Start with an arginine. It stands on a strand of our target, a class IV aminotransferase from Actinomycetota, and offers a binder both a positive charge and a long flank to lie against. The same site includes the target's N-terminal segment and a helical stretch rich in alanine, valine and leucine.

Here is the target: MLPRTEIDGHAPSAAEVLPAALVNYGHVTVMQVRDRAVRGLDLHLSRLDAANRELFGSGLDGERVRDHIRHALGDTADATVRVTVFRGAESDDVSVMVTVRPPEEAARTPQKLRSVVYLRPVPHIKHTGTFAQIHYGRAAEREGFDDALLVDHEGVVSEAGIANVLCHDGDTFVWPDAPALPGITMRLLDRAGLGARRRTVRLADLPSFAAVFVTNSRGVSPVGRVDDRTVPQNPEIAERLVGLYESIPWDPL

And here is our starting design, a helical minibinder of 94 residues: MTPEDDARDWVIYIVMEDPELFQELEAVAKESLAEAGEEANSENAFYLTVEFFEDWFEQNKDLSDDEVYEKAMALLDDPDELFRQLRAFAKRRS

Backbone model:
């Protein structure tokens, strides 16, 4: 399918689009749509509302967002939907951009991550200030990796360029206890009973975990390599994680 | 779904998903506008690029959506050819 974009339920003009591209002050969410439903619709809408209050001083009505998603989808059953919220040049109100693209799936092959010293500014917001993630992601790909792994100057892991990081220490799932976006998939797994603990995770210690994963809107994927080091694979832990993820209900749009 | 709708959404896709490519496209479009004696601003460059892709999609209207998508993606992967086509379009237009 060809991509489709609407702003506030209509085909956009240049004057409506260009502020989003030229002024990187806004926030986003990305979701997989299947049979016109999404996982974690309530979490997506509440995160947009919270980010809108922080960045723009007012909430964002969840029914407004839902209406715009449904309109942009039309008859499309399966898609990737991106909602971008920003302020136009001529308005005190925000614009809600909806982009509809082909559906995406989590990679099944073990992912390769390249560490970089970088922490996202304002990490609790999925904001449009993404130069560094694009830059480090492209650099990782040129070196044969799938994504960047973000660490501080002491090697403390926070997140990947486009995903949260989830570890398993042999007994318990572990989310890094560092500043990171609380991704919707992470929150859904916790709500579904993942039972994960928060713990400082160091780059040097990653090969000592029983398994490592990345999570984002596409789902969960195992990690097989970080820099020059192999990370252990555990098919039983992976099957439990995938099973939990697949048990998460789909919310009609 | 008209060629205009497809072209607009395609340029928005480029603007939002490949900002480096869009910056180069914009520069080529502005150069072409200036050569034609038109105002070379970002809005006019955006619409020239939309006009270019409208013509491009019209020339490919007999392809399926999947074939058009793959062909359009291949063009984005060949920036020198893309810019050559845009410049040629701008000359024909003026």
């Amino acid at each position: 399918m060809l991509p489709r974009t609407e702003i506030d339920g209509h085909a956009p003009s240049a004057a409506e689009v260009l502020p989003a591209a030229l002024v990187n002050y806004g926030h986003v969410t990305v979701m997989q749509v299947r049979d016109r439903a999404v996982r974690g619709l309530d979490l997506h809408l509440s995160r947009l509302d919270a980010a809108n209050r922080e960045l723009f001083g007012s909430g964002l009505d969840g029914e407004r967002v839902r209406d715009h998603i449904r309109h942009a989808l039309g008859d499309t059953a399966d898609a990737t939907v991106r909602v971008t919220v920003f302020r136009g040049a001529e308005s005190d109100d925000v614009s809600v951009m909806v982009t509809v693209r082909p559906p995406e799936e989590a990679a099944r092959t073990p992912q390769k991550l390249r560490s970089v010293v970088y922490l996202r500014p304002v990490p609790h917001i999925k904001h449009t200030g993404t130069f560094a993630q694009i830059h480090y992601g492209r650099a990782a790909e040129r070196e044969g990796f799938d994504d960047a792994l973000l660490v501080d100057h002491e090697g403390v892991v926070s997140e990947a360029g486009i995903a949260n990081v989830l570890c398993h220490d042999g007994d318990t799932f572990v989310w890094p206890d560092a500043p990171a976006l609380p991704g919707i998939t992470m929150r859904l797994l916790d709500r579904a009973g993942l039972g994960a603990r928060r713990r400082t995770v160091r780059l040097a210690d990653l090969p000592s975990f029983a398994a490592v994963f990345v999570t984002n809107s596409r789902g969960v994927s195992p990690v097989g390599r970080v820099d020059d080091r192999t990370v252990p694979q555990n098919p039983e832990i992976a099957e439990r994680l995938v099973g939990l993820y697949e048990s998460i209900p789909w919310d009609p749009l | 779904m008209t060629p205009e709708d497809d072209a607009r959404d395609w340029v928005i896709y480029i603007v939002m998903e490949d900002p480096e490519l869009f910056q180069e496209l914009e520069a080529v479009a502005k150069e072409s506008l200036a050569e034609a004696g038109e105002e070379a601003n970002s809005e006019n460059a955006f619409y020239l690029t939309v006009e270019f892709f409208e013509d491009w999609f019209e020339q490919n209207k007999d392809l399926s959506d999947d074939e058009v998508y793959e062909k359009a993606m291949a063009l984005l992967d060949d920036p020198d050819e893309l810019f050559r086509q845009l410049r040629a379009f701008a000359k024909r237009r003026s």

Every structure and every shift in binding we discuss is computed, and none has been checked by measurement. Changes are always in the binder, and each mutant is compared with the baseline, the best design so far.

## Mutant 1: positions 46 and 47

Predicted binding after F to V at position 46 and Y to L at position 47: sharply reduced. Both rings, on the binder's third helix, rest against target A14, and Y47 hydrogen-bonds to its backbone. The mutant cannot be placed reliably on the target. Smaller side chains may leave that alanine poorly covered, though we cannot separate the two changes.

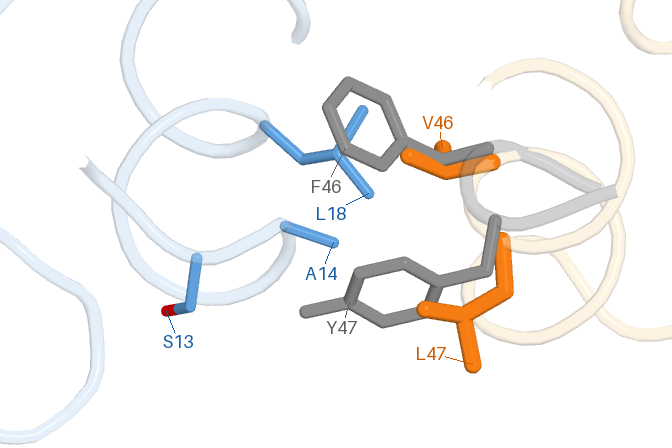
F to V at position 46 and Y to L at position 47, overlaid on the earlier pose, with old side chains gray, new ones orange, and target S13, A14 and L18 blue. Here and below, any dashes link polar atoms that lie close in one sampled model; the text counts only contacts that most of the models share.

## Mutant 2: positions 9 and 42

There is reason to expect that D to Y at position 9, with S to I at position 42, makes binding much weaker. Binder D9, on the first helix, lies against target R4, while S42, on the third, grazes target L18. No convincing complex emerges. Both replacements add bulk, so either could crowd the interface.

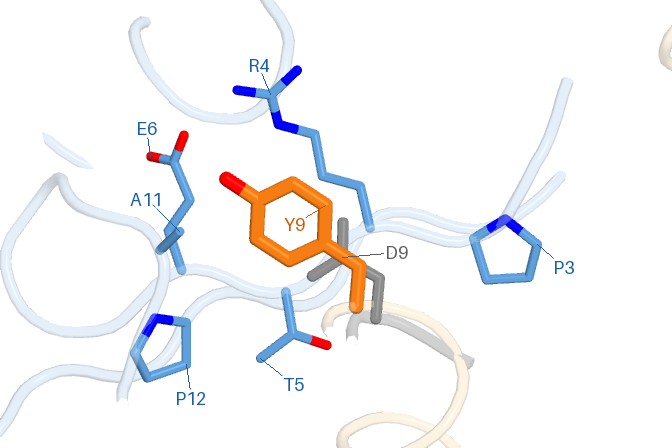
D to Y at position 9, near target P3, R4 and T5.

## Mutant 3: positions 15 and 17

The bottom line on V to N at position 15 and E to D at position 17: far poorer predicted binding. On the first helix, V15 brushes target V17 and A21, and E17 forms salt bridges with target R82 and R101. The mutant's placement is uncertain. Aspartate may fall short of the arginines, or asparagine may suit its nonpolar neighbors badly.

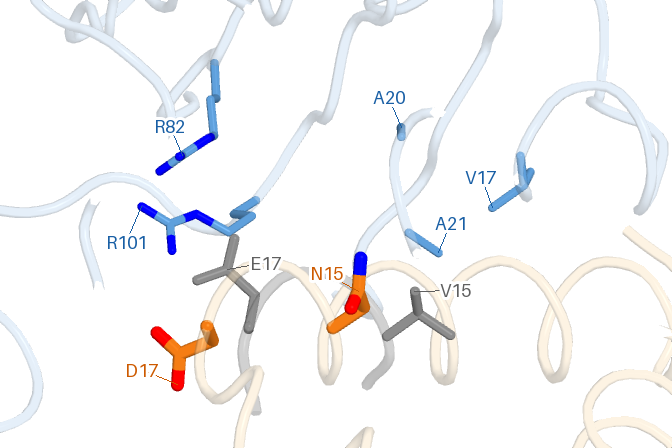
V to N at position 15 and E to D at position 17, with target V17, A21, R82 and R101.

## Mutant 4: positions 8 and 66

Now take the binder carrying R to W at position 8 and D to Y at position 66, which is predicted to underperform the baseline badly. R8, on the first helix, skims target A11 and P12. D66, on the fourth, hydrogen-bonds to the backbone of target M1. Without a dependable structure, we cannot tell which ring causes trouble.

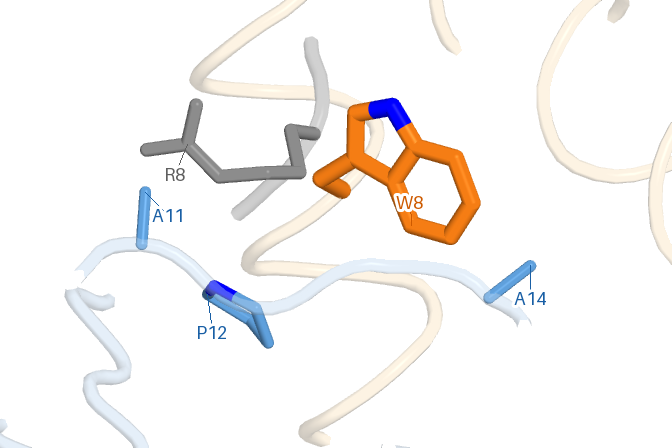
R to W at position 8, beside target A11, P12 and A14.

## Mutant 5: positions 9 and 43

Modelled binding after D to E at position 9 and E to H at position 43: greatly reduced. Binder D9 meets target R4, and E43, on the third helix, lightly touches target A14, A15 and L18. The mutant finds no clear binding arrangement. Perhaps position 9 has little room for extra length, but the histidine could equally be responsible.

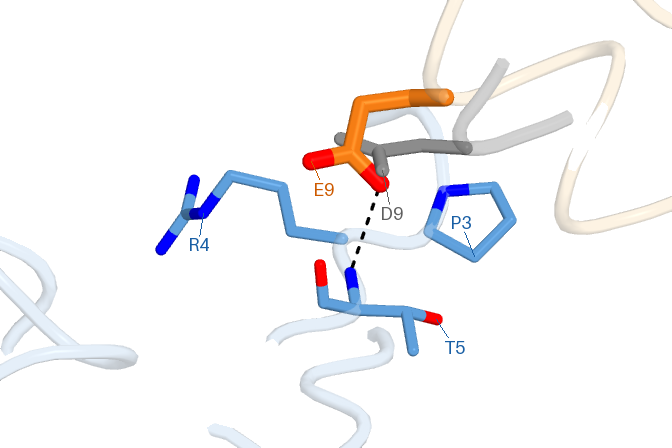
D to E at position 9, with target P3, R4 and T5.

## Mutant 6: positions 1 and 46

We can expect M to D at position 1, with F to H at position 46, to weaken binding. The binder's N-terminal methionine sits against target R4, and F46 against target A14; their replacements hardly reach those partners. Binder V15 and M16 gain nonpolar contacts, but salt bridges disappear between binder E17 and target R82, and from binder D18 and E20 to target R138. The losses apparently outweigh the gains.

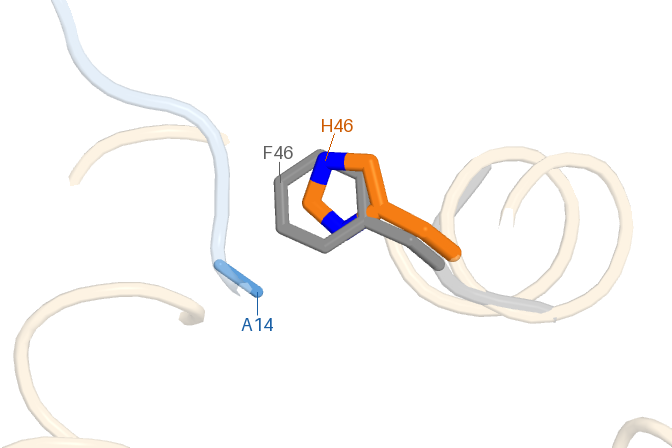
F to H at position 46 beside target A14, with the old binder overlaid on the new pose.

## Mutant 7: positions 9 and 57

The verdict on D to Y at position 9 and F to Y at position 57: much poorer computed binding. Binder D9 adjoins target R4, and F57, on the third helix, covers target L2. We get no trustworthy complex. Every mutant enlarging position 9 has fared badly, which suggests limited space, although each carried a second change.

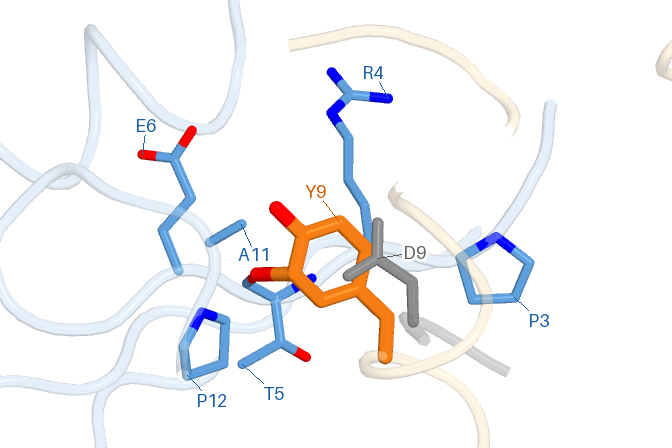
D to Y at position 9, among target P3, R4, T5 and P12.

## Mutant 8: position 8

Consider the binder carrying R to L at position 8, which outperforms the baseline in predicted binding. Where arginine only skimmed target A11 and P12, leucine settles against P12, S13, A14 and V17. A compact hydrophobic group probably suits this largely nonpolar patch better than a charge does. The binder also shifts: its P19 meets target I134, while its E20 loses the salt bridge to target R138. This becomes our baseline.

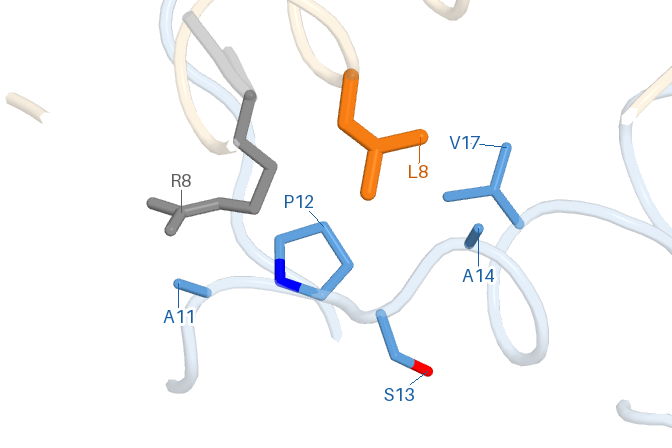
R to L at position 8, with target P12, S13, A14 and V17.

## Mutant 9: positions 14 and 18

Predicted binding after I to V at position 14 and D to N at position 18: about the same. Position 14, on the first helix, makes no consistent target contact either way. In the following loop, asparagine gives up the salt bridge to target R138 but still leans on it, so that charge seems dispensable here. We keep neither change.

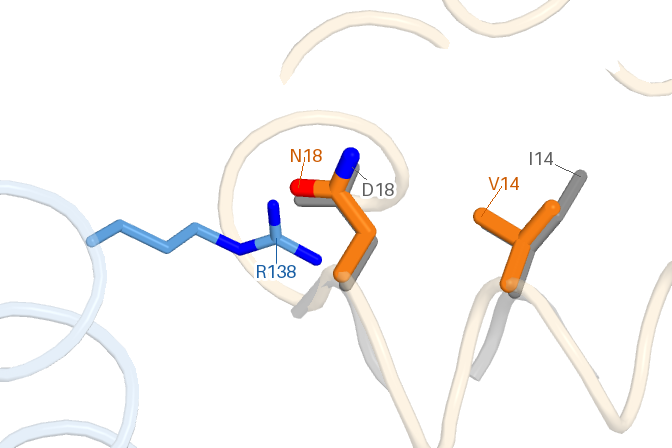
I to V at position 14 and D to N at position 18, with target R138.

## Mutant 10: positions 26 and 46

There is reason to expect that E to I at position 26, with F to V at position 46, makes binding far weaker. E26, on the second helix, just brushes target L22, whereas F46 now spans target A14, V17, L18 and A21. The mutant has no reliable placement. Losing the ring is the likelier cause, though that change is never tested alone.

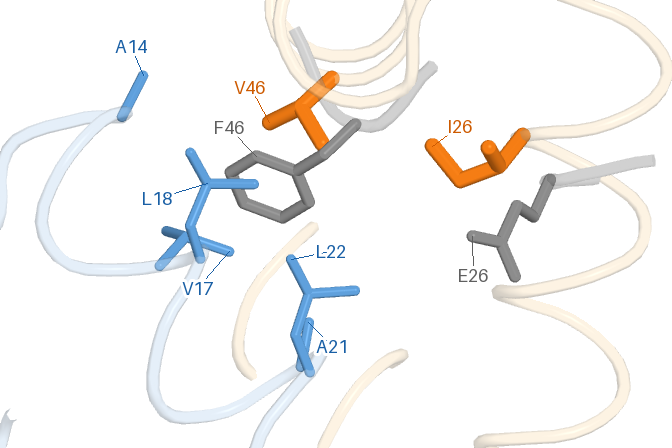
E to I at position 26 and F to V at position 46, with target A14, V17, L18, A21 and L22.

## Mutant 11: positions 8 and 43

The bottom line on L to V at position 8 and E to V at position 43: poorer predicted binding. Binder V8 keeps target A14 but loses P12, S13 and V17, while position 43 touches target L18 before and after. That pattern suggests valine is too short for position 8, though the second change may contribute.

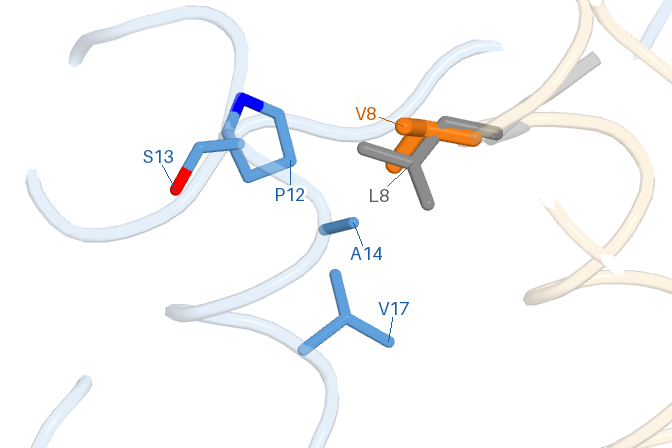
L to V at position 8, beside target P12, S13, A14 and V17.

## Mutant 12: position 15

Take the binder carrying V to K at position 15, which roughly matches the baseline in modelled binding. Lysine preserves valine's contact with target A21 and adds hydrogen bonds to that residue's backbone and to target N24. Packing is lost elsewhere, including binder L8 on target P12, which may cancel the benefit. The baseline keeps valine.

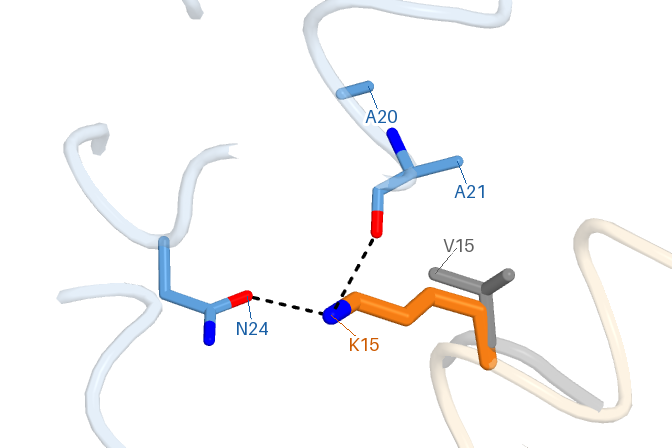
V to K at position 15, with target A20, A21 and N24.

## Mutant 13: position 17

Computed binding after E to W at position 17: reduced. In this baseline, the glutamate forms a salt bridge with target R101, and its backbone hydrogen-bonds to target R138. Tryptophan instead lies against target R82 and R101. A ring can cover an arginine, but here an opposite charge appears to be worth more.

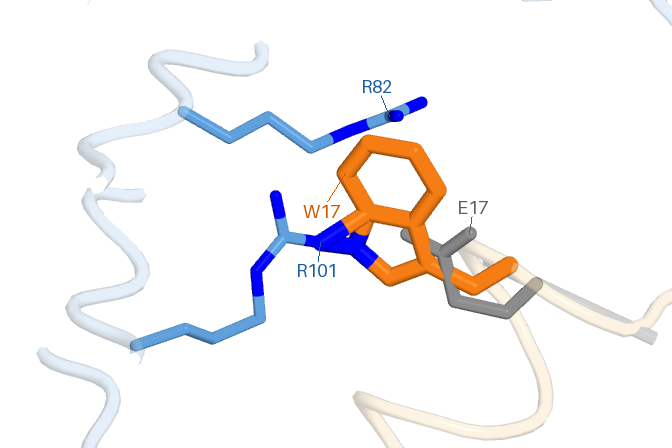
E to W at position 17, next to target R82 and R101.

## Mutant 14: positions 5 and 9

We can expect D to Q at position 5, with D to S at position 9, to strengthen binding. On the first helix, D5 had no regular partner, whereas glutamine reaches target A11. Serine retains aspartate's packing against target P3 and R4 and its hydrogen bond to the T5 backbone, and adds one to the P3 backbone. A small polar group plausibly fits well here, but either change could explain the gain. Both enter the baseline.

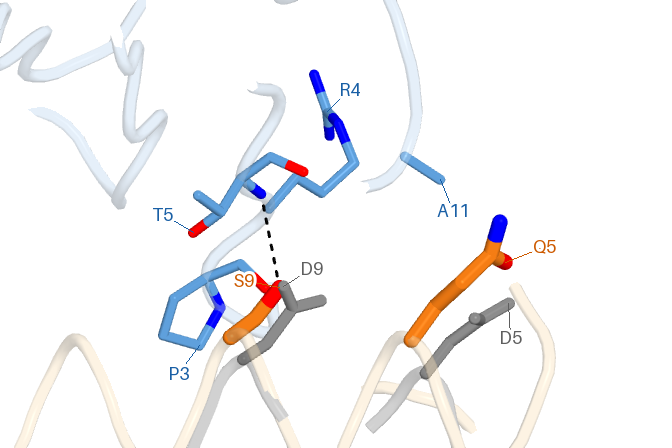
D to Q at position 5 and D to S at position 9, with target P3, R4, T5 and A11.

## Mutant 15: position 23

The verdict on Q to W at position 23: poorer predicted binding. This second-helix glutamine scarcely meets target F131, and tryptophan makes fuller contact with it. That sounds favorable, so the contacts do not explain the result.

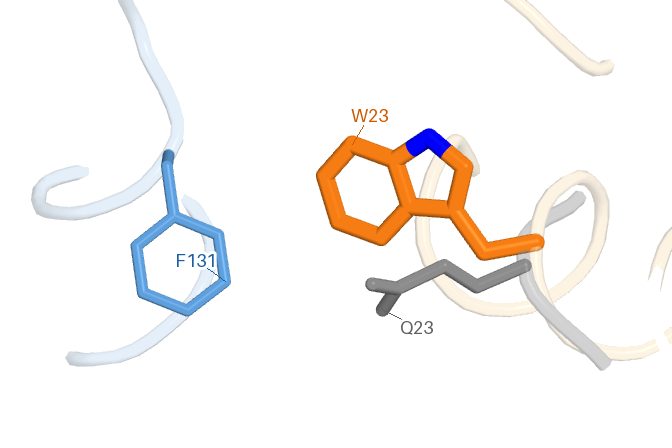
Q to W at position 23, beside target F131.

## Mutant 16: position 8

Now consider the binder carrying L to I at position 8, which is predicted to bind better than the baseline. Isoleucine holds target S13, A14 and V17 and recovers P12, which leucine had lost. Binder V50 gains target A14, although binder S9 lets go of target P3. The two side chains are isomers, so shape is the likely difference. We carry isoleucine forward.

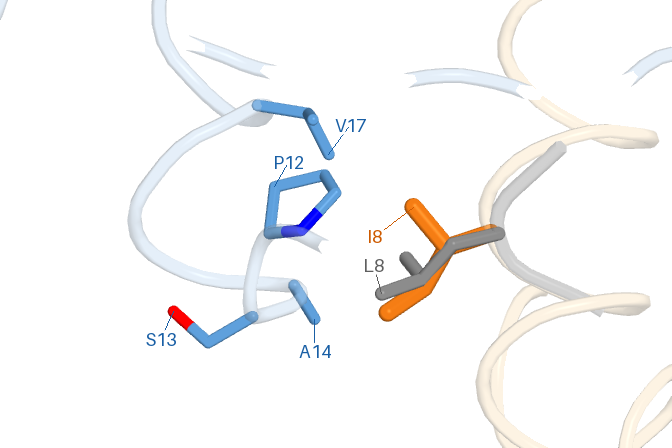
L to I at position 8, with target P12, S13, A14 and V17.

## Mutant 17: positions 12 and 16

Predicted binding after I to V at position 12 and M to Q at position 16: improved. Both sit on the first helix. Valine keeps target V17 and M97 and picks up T5. Glutamine lies against target R82, as methionine did, and adds hydrogen bonds to target T84 and R101. Its amide may better satisfy this polar surface, but the changes come together, and we keep both.

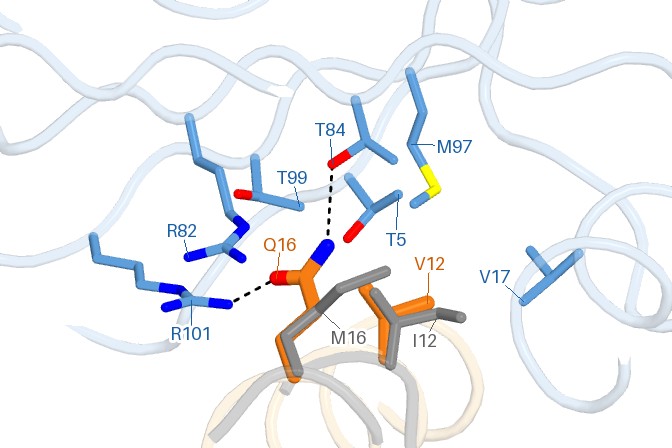
I to V at position 12 and M to Q at position 16, with target T5, V17, R82, T84, M97 and R101.

## What this target wants

That last mutant is our best overall, predicted to bind far better than the start, with a confidently modelled interface. It carries Q5, I8, S9, V12 and Q16.

Here is its sequence: MTPEQDAISWVVYIVQEDPELFQELEAVAKESLAEAGEEANSENAFYLTVEFFEDWFEQNKDLSDDEVYEKAMALLDDPDELFRQLRAFAKRRS

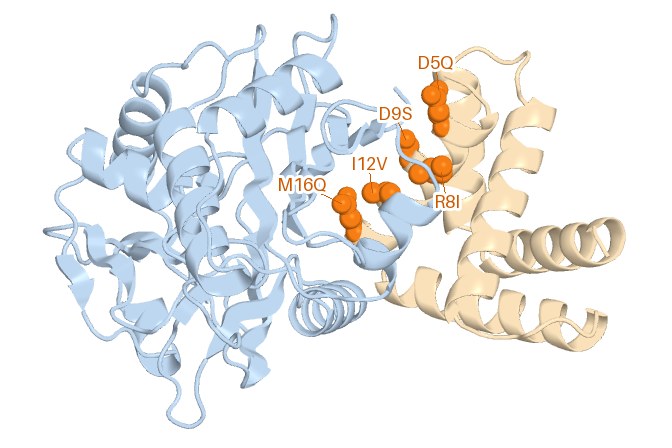
The whole final complex, with the target pale blue, the binder pale orange, and side chains that differ from the start as orange spheres.

The predictions favor a first helix that matches its chemistry to each patch it crosses. The cleanest evidence is for a medium-sized hydrophobic residue at position 8, preferably isoleucine, against target P12 to A14, and for glutamate over tryptophan at position 17, facing target R82 and R101. Paired changes support glutamine at 5 with a small hydrogen-bonding serine at 9, and valine at 12 with a polar glutamine at 16.

On the third helix, the predictions favor keeping the aromatic F46 and Y47 over target A14. Binder W10, Y13, F57 and Y69 cover the target's N-terminus, and binder D18 and E20 pair with target R138, though the charge at 18 seems optional.

They disfavor arginine at 8 and tryptophan at 17 or 23. Less certainly, since these changes never came alone, they also argue against enlarging position 9, putting valine or tryptophan at 8, and giving up the phenylalanine at 46.